# Editing a minibinder against a Stackebrandtia DUF222 protein

The target is a DUF222 domain-containing protein from Stackebrandtia.

Target sequence: MSDIETLGARVRGIAAELPVPDTQKAEQRLAEAHAGLSSALRESVEPAGIPQLARAREHVSKAMAVLSTASDNLDEYLISIGLNTAGNINESTSPDETVPVEVAPGSADWWRERVNTISEGDAKTEPGEVTVTRLFSELVERARRGDRDGYRDRLLVAGAGNGSKLPGLSWPLIRNLTADILGHAPTPKDDDRLRGLVRDPVRRLLPKLPEDVTLSQLHGACSLPHVAKDSEGRETDEKPHPADTAATGPAIVAALLSAREKVKGDR

Starting binder: SYSPEEVADFYDEQLRDIKAAVEDYLYYLGDEDPDPDEVEEIARSILEEQKEEYREDFGGDFPEFQRRILE

Co-folded model of the target and the binder:
């Protein structure tokens, strides 16, 4: 009898030391991720029937199952440590406050919101039927003209599906252009010059794009080291938003094309 | 113009870049450690789709597409 009471007191002592608010935040973020994956799975209905896309959907399904299990385990854990019996009814009461509905990753709204944010726009353009290669050509052409509104429109026409394919086209072109401008493969000594060629043209198209995204794409394409930085200049492990990376590549290509013209024009 | 071997080298290089983009996108969808064989399958499917686009929209291959963008 007293041994059971002693064990109960020890369990309650451990529970009192746990970071319950952070645990509840973690559960909330897991629920949001689950909702986003579920929405992305519903919206990724492609008539093409590509077998590899079916495998990507299976991965999303597995991720949803893992998130659901983690949420259930977290709920069971909170119950098992006696959270509801510790006299913290106000803490155990789920906030009835409306959780802001985050736009699901991969959705058209998720893409549109980010594209509008980085380009300081409010366009409502819907994704359309356009090939990625034609879209890339149109993006470069609009970027060369400094046409921010046209550039934004083409990014919105791309949507998340086609937009995610843009980096795979951008990097080979960036490598080719930088080597052509420099007269040799890029080295770390060339970094300041290359950054100076692209900074202002990219910022004119994408005023709210984090500068680190531009540098990450330039460095990645050129096989240069990159240390990701947040908005305060601190090292970070966070990956950029896919819309940011998609928007940056063609803008860099256009900037480098202009720089190359000046070099060749001096001859 | 490029030899068939040079075009194949361009496609090998392009495949590596596409695989990186696929991994980053899957990471955002919650798959932080995707199966490399599945990444390769997806990337190859994207590459074959893009090869068709080079033919249809530019009348050529990736080096021709690149040349036209870089002009």
């Amino acid at each position: 009898m007293s041994d059971i009471e002693t064990l109960g007191a020890r369990v309650r002592g451990i529970a009192a030391e746990l970071p319950v608010p952070d645990t509840q935040k973690a559960e909330q973020r897991l629920a949001e991720a689950h909702a986003g994956l579920s929405s992305a799975l519903r919206e990724s209905v492609e008539p093409a029937g590509i077998p590899q896309l079916a495998r990507a959907r299976e991965h999303v399904s597995k991720a949803m199952a893992v998130l659901s299990t983690a949420s259930d385990n977290l709920d069971e854990y909170l119950i098992s440590i006696g959270l509801n019996t510790a006299g913290n009814i106000n803490e155990s009461t789920s906030p009835d406050e409306t959780v802001p509905v985050e736009v699901a990753p991969g959705s058209a709204d998720w893409w549109r919101e980010r594209v509008n944010t980085i380009s300081e726009g409010d366009a409502k353009t819907e994704p359309g039927e356009v090939t990625v290669t034609r879209l890339f050509s149109e993006l470069v052409e609009r970027a060369r003209r400094g046409d921010r509104d046209g550039y934004r429109d083409r990014l919105l026409v791309a949507g998340a599906g086609n937009g995610s394919k843009l980096p795979g086209l951008s990097w080979p072109l960036i490598r080719n252009l930088t080597a052509d401008i420099l007269g040799h493969a890029p080295t770390p000594k060339d970094d300041d010059r290359l950054r100076g060629l692209v900074r202002d043209p990219v910022r004119r198209l994408l005023p709210k794009l984090p500068e680190d995204v531009t540098l990450s794409q330039l460095h990645g394409a050129c096989s240069l080291p990159h240390v990701a930085k947040d908005s305060e200049g601190r090292e970070t492990d966070e990956k950029p938003h896919p819309a940011d990376t998609a928007a940056t590549g063609p803008a860099i290509v256009a900037a480098l094309l202009s720089a190359r013209e000046k070099v060749k024009g001096d001859r | 113009s490029y030899s068939p071997e040079e075009v194949a080298d361009f496609y090998d290089e392009q495949l590596r870049d596409i695989k990186a983009a696929v991994e980053d996108y899957l990471y955002y969808l919650g798959d932080e450690d995707p199966d490399p064989d599945e990444v390769e399958e997806i990337a190859r499917s994207i590459l074959e789709e893009q090869k068709e686009e080079y033919r249809e929209d530019f009348g050529g291959d990736f080096p021709e597409f690149q040349r036209r963008i870089l002009e």

All structures here are modeled, so every effect on binding is a prediction, not a measurement.

## Step 1: D17T and E53Y

The starting binder is the first reference. Its D17 rests on target W171 and forms a salt bridge with R175, while its E53 hydrogen-bonds to target V132 and T133. Replacing both is predicted to diminish binding sharply. No reliable pose emerges, plausibly because neither threonine nor tyrosine can reproduce a carboxylate's interactions.

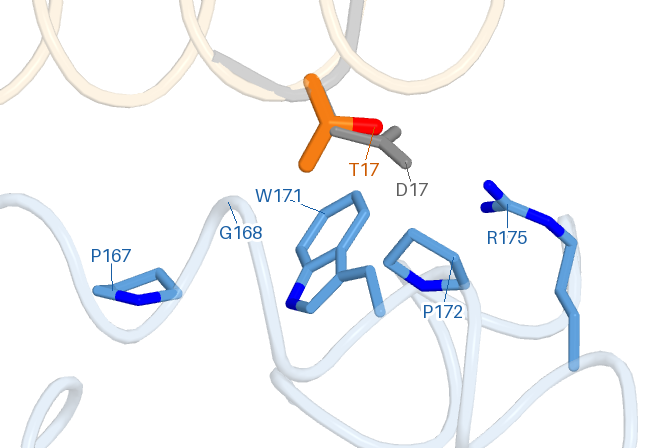
D17T overlaid on the earlier pose near target W171 and R175, with the old side chain gray, the new one orange and target residues blue. Throughout, dashed lines are the polar contacts of just the one model drawn; the discussion ignores those that don't recur across predictions.

## Step 2: A21P and I69P

Binder A21 grazes target S164 and P167, and binder I69 nestles against target F136, S137, V140 and L173. With prolines at both positions, the design is far less likely to bind, by the model. It has no dependable placement. Proline lacks the backbone NH that a helix needs, so either edit could distort the binder.

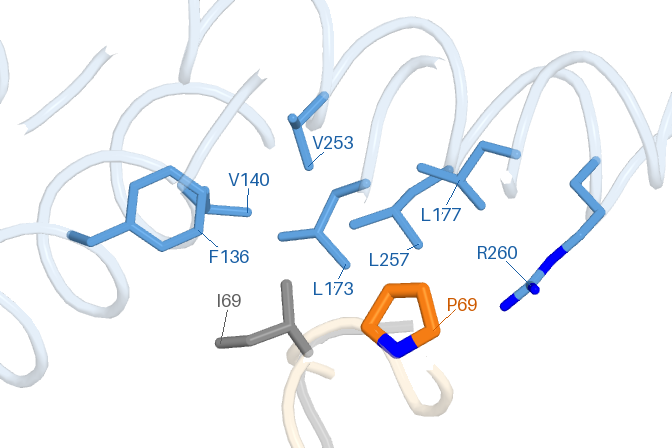
I69P with target F136, V140 and L173.

## Step 3: Y25I

Y25, in the binder's first helix, lies against target S164. This edit is expected to hurt badly. The binder adopts a different pose, with I25 only brushing target A26, L30 and V60. The broad tyrosine ring probably helps seat the helix in a way that compact, branched isoleucine cannot.

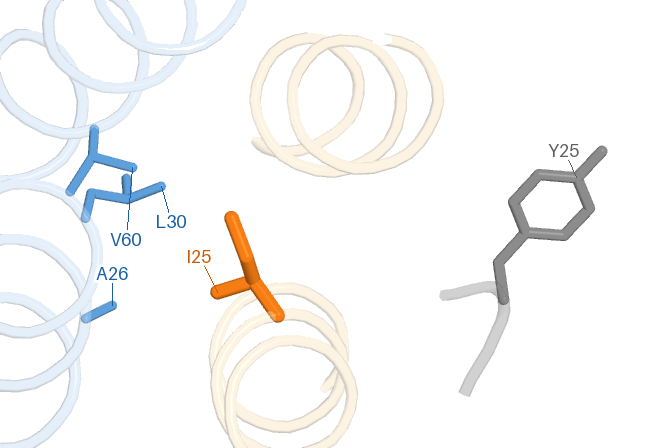
Y25I near target A26, L30 and V60, with the old binder overlaid on the new pose.

## Step 4: E41R, Y54A and Q66H

Binder E41 has no stable partner, Y54 covers target T133 and L169, and Q66 meets target L173 and N176. The variant comes out behind in the prediction. In a shifted pose, R41 remains unengaged, A54 hardly reaches T133, and H66 contacts P172 and L173. Losing the ring over hydrophobic L169 is one plausible cost.

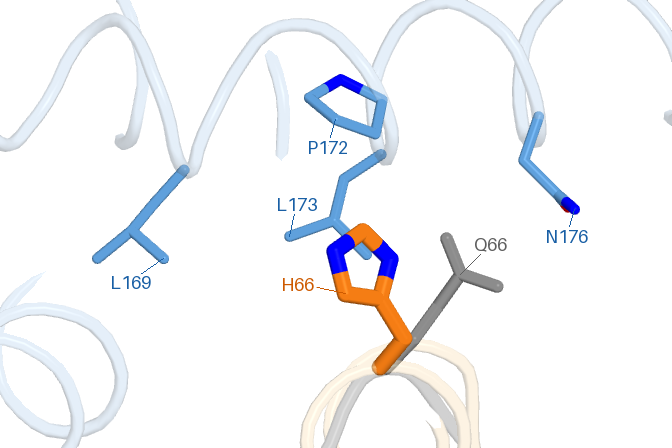
Q66H with target P172, L173 and N176.

## Step 5: F58Q and E71A

Binder F58 leans on target T133, and the terminal E71 skims target R144 and R260. Together, the edits are predicted to diminish binding. A71 stays peripheral, while Q58 largely releases T133, and binder E53 and D57 also lose contacts there as the pose moves. The phenylalanine may help organize this polar cluster.

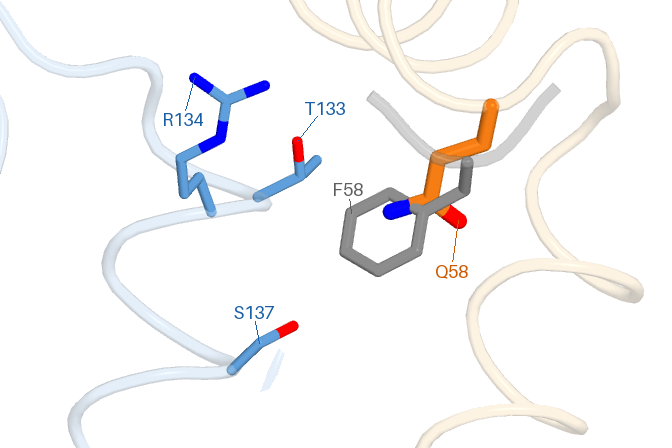
F58Q with target T133, R134 and S137.

## Step 6: E71Q

Here E71, with its faint contact to target R144 and R260, changes alone. The design is more likely to bind, by the model, and becomes the reference. Q71 touches those arginines just as lightly, so the contacts do not explain the gain.

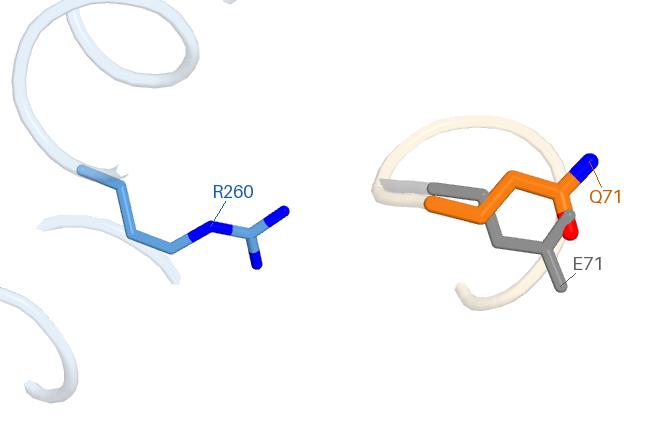
E71Q beside target R260.

## Step 7: E13L, I42L and I69M

Binder E13 forms a salt bridge with target R175, I42 has no lasting target contact, and I69 occupies the patch around target F136. This combination is expected to hurt, and the reference stands. L13 gives up the bridge, L42 stays unengaged, and M69 keeps isoleucine's partners. Flexible methionine may fit less snugly, but the cause is not isolated.

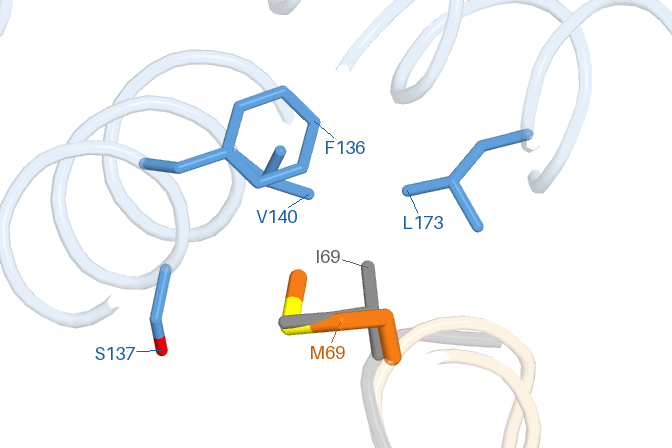
I69M with target F136, S137, V140 and L173.

## Step 8: D17E, I42A and F65L

Binder D17 engages target W171 and R175, I42 has no steady partner, and F65 spans target T133, F136 and L169. Predicted binding is about unchanged, so the reference stays. The pose shifts, and the longer E17 trades the salt bridge for hydrogen bonds to the target backbone from G168 through W171. L65 retains only T133, and A42 remains unengaged. Gains and losses may cancel.

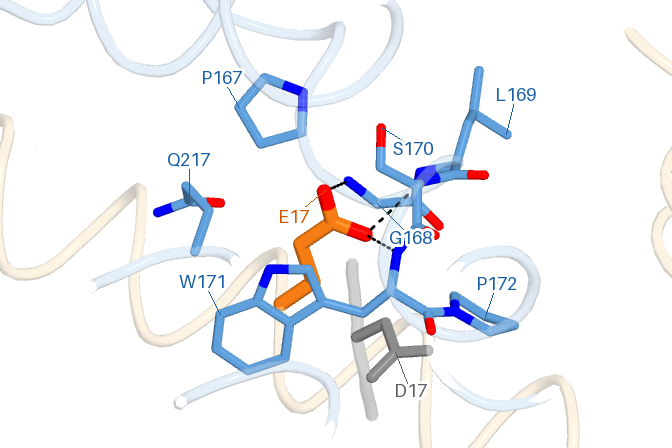
D17E with target G168, L169, S170 and W171.

## Step 9: Q66N

Q66, in the binder's third helix, lies against target L173 and N176. Shortening it by a methylene leaves the design far behind in the prediction. N66 reaches only L173, the pose slips, and binder L70 also leaves N176. Since the amide is retained, glutamine's reach or its greater helix preference probably matters.

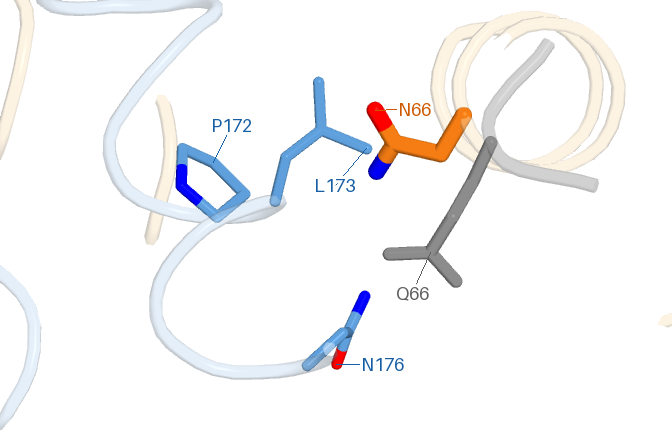
Q66N with target P172, L173 and N176.

## Step 10: Q14T

Binder Q14 lightly touches target G168 and L169. Threonine here is predicted to diminish binding. T14 settles against target P172, while the binder shifts and its Q66 and L70 separate from N176. A short, branched side chain may seat the first helix differently, with consequences across the interface.

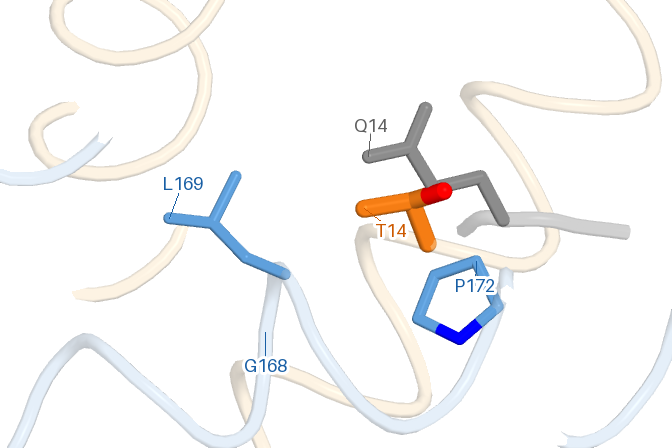
Q14T with target G168, L169 and P172.

## Step 11: I46L, E53D and I69T

Binder I46 rests on target K165, E53 hydrogen-bonds to the target backbone at V132 and T133, and I69 fills the patch around target F136. By the model, this variant is much less likely to bind. In the altered pose, L46 meets target I50, D53 loses the hydrogen bonds, and T69 keeps only L173. Aspartate may be too short, and threonine too small and polar.

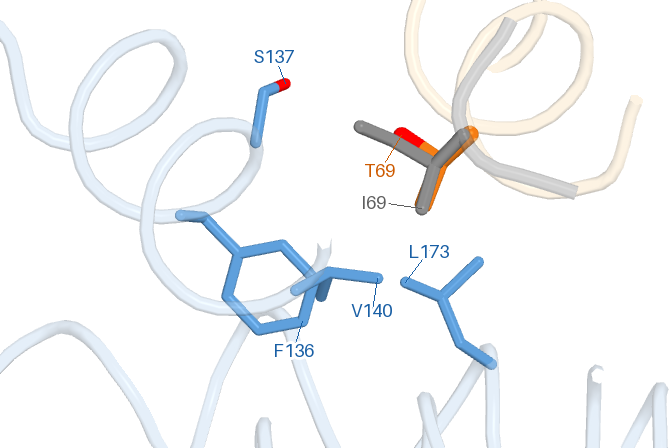
I69T with target F136, S137, V140 and L173.

## Step 12: E13A and Q50F

Binder E13 pairs with target R175, and Q50 contacts target L169. The edits are predicted to boost binding, and both enter the reference. A13 surrenders the salt bridge, but F50 spreads across target V132, K165, G168 and L169. Burying a ring among these nonpolar surfaces, including lysine's hydrocarbon stem, may drive the gain, although neither edit is tested alone.

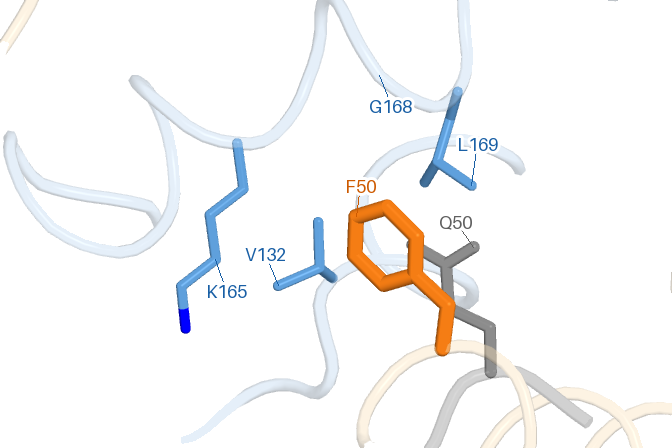
Q50F with target V132, K165, G168 and L169.

## Step 13: A13D, E32P and E38R

Binder A13 grazes target R175, loop residue E32 has no regular partner, and E38 brushes target P47. The prediction comes out roughly level, and the reference is kept. Despite a shift in pose, D13 forms no salt bridge, and neither P32 nor R38 holds a target contact. These positions seem peripheral.

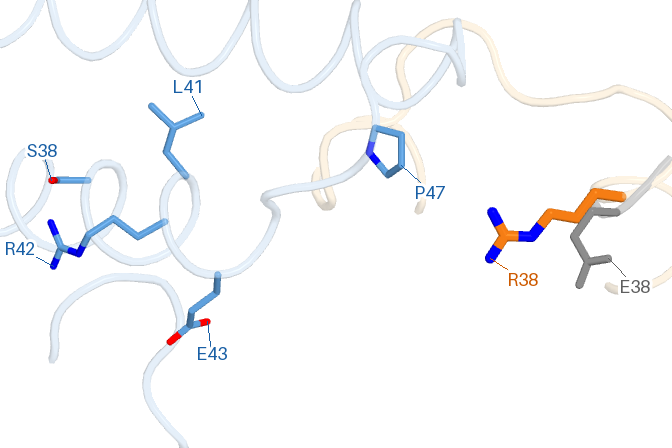
E38R near target R42, E43 and P47.

## Step 14: A21T, E49N and F62L

Binder A21 now sits against target P167, E49 forms a salt bridge with target K165, and F62 contacts target P172 and L173. This design comes out ahead in the prediction and becomes the reference. As the pose adjusts, T21 touches both P167 and W171, and binder D24 moves against target K239. N49 loses the bridge and L62 disengages. Closer seating of the first helix may outweigh those losses.

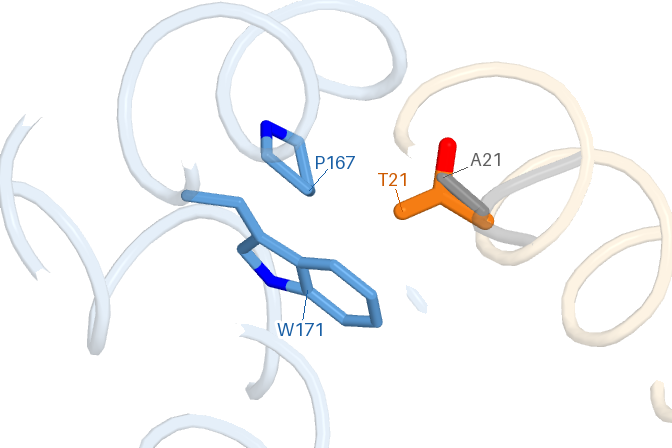
A21T near target P167 and W171, with the old binder overlaid on the new pose.

## Step 15: Y27F, Y28G and L70V

Binder Y27 touches target K239, and Y28 lies among target W110 and residues K239 through P242. Binder L70 contacts target L173 and L177, with a backbone hydrogen bond to R260. Changing them together is expected to hurt severely, and the model finds no convincing pose. Y28G is the likeliest cause, because glycine removes a well-embedded ring and tends to loosen helices.

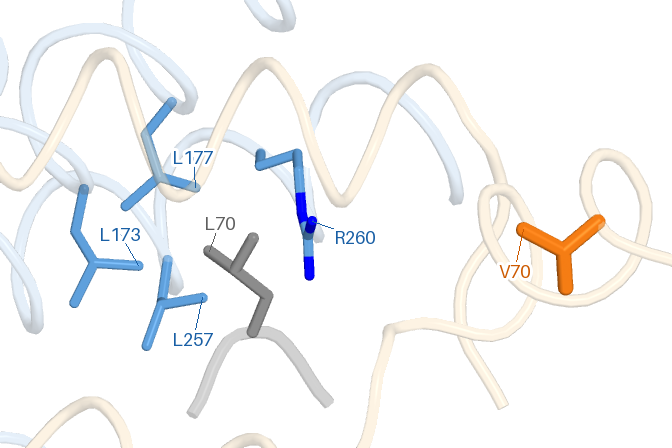
L70V overlaid on the earlier pose near target L173, L177 and R260.

## Step 16: I46W and F65V

Binder I46 lies along target K165, and F65 covers target T133, F136 and L169. The prediction puts this variant well behind the reference. W46 still meets K165, but V65 loses steady contact, and the displaced binder gives up its T21 contact with target W171. Leucine at 65 is tolerated in step 8, so valine may be too short, or tryptophan at 46 too bulky.

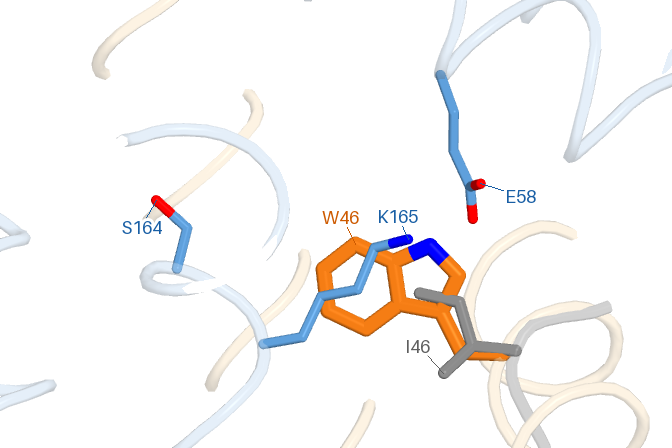
I46W near target S164 and K165, with the old binder overlaid on the new pose.

## The final design

The best design overall comes from step 14 and carries E13A, A21T, E49N, Q50F, F62L and E71Q. By the model, it is far more likely to bind than the starting binder, and its interface is predicted with confidence.

Final binder: SYSPEEVADFYDAQLRDIKATVEDYLYYLGDEDPDPDEVEEIARSILENFKEEYREDFGGDLPEFQRRILQ

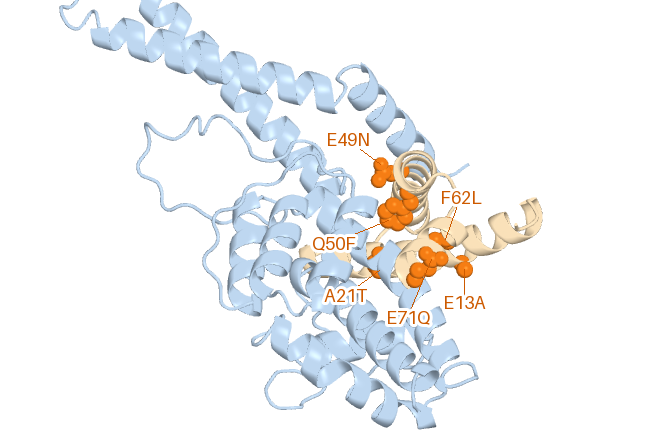
The final complex, with the target pale blue, the binder pale orange and side chains that differ from the start as orange spheres.

## What this target wants

On the binder's first helix, the predictions favor tyrosine at 25 and 28, against target W110 and P242. They also favor acids at 17 and 24, facing target R175 and K239, glutamine at 14 near target G168, and a small residue such as threonine at 21, against target P167 and W171.

On the second helix, the favored pattern is aromatic rings at 50, 54 and 58, covering the target around L169 and T133, with isoleucine at 46 along target K165. Beside them, binder E53 and D57 supply hydrogen bonds to target residues T131 through T133.

On the third helix, the models favor hydrophobic F65, I69 and L70 against the target surface formed by F136, V140, L173 and L177. Glutamine is preferred at 66 and 71.

Salt bridges from binder positions 13 and 49 appear dispensable, as does the ring at 62. The predictions argue most directly against Y25I, Q66N and Q14T, each tested alone. Combined edits also suggest avoiding prolines within the helices, glycine at 28, and short replacements at 53, 54, 65 and 69.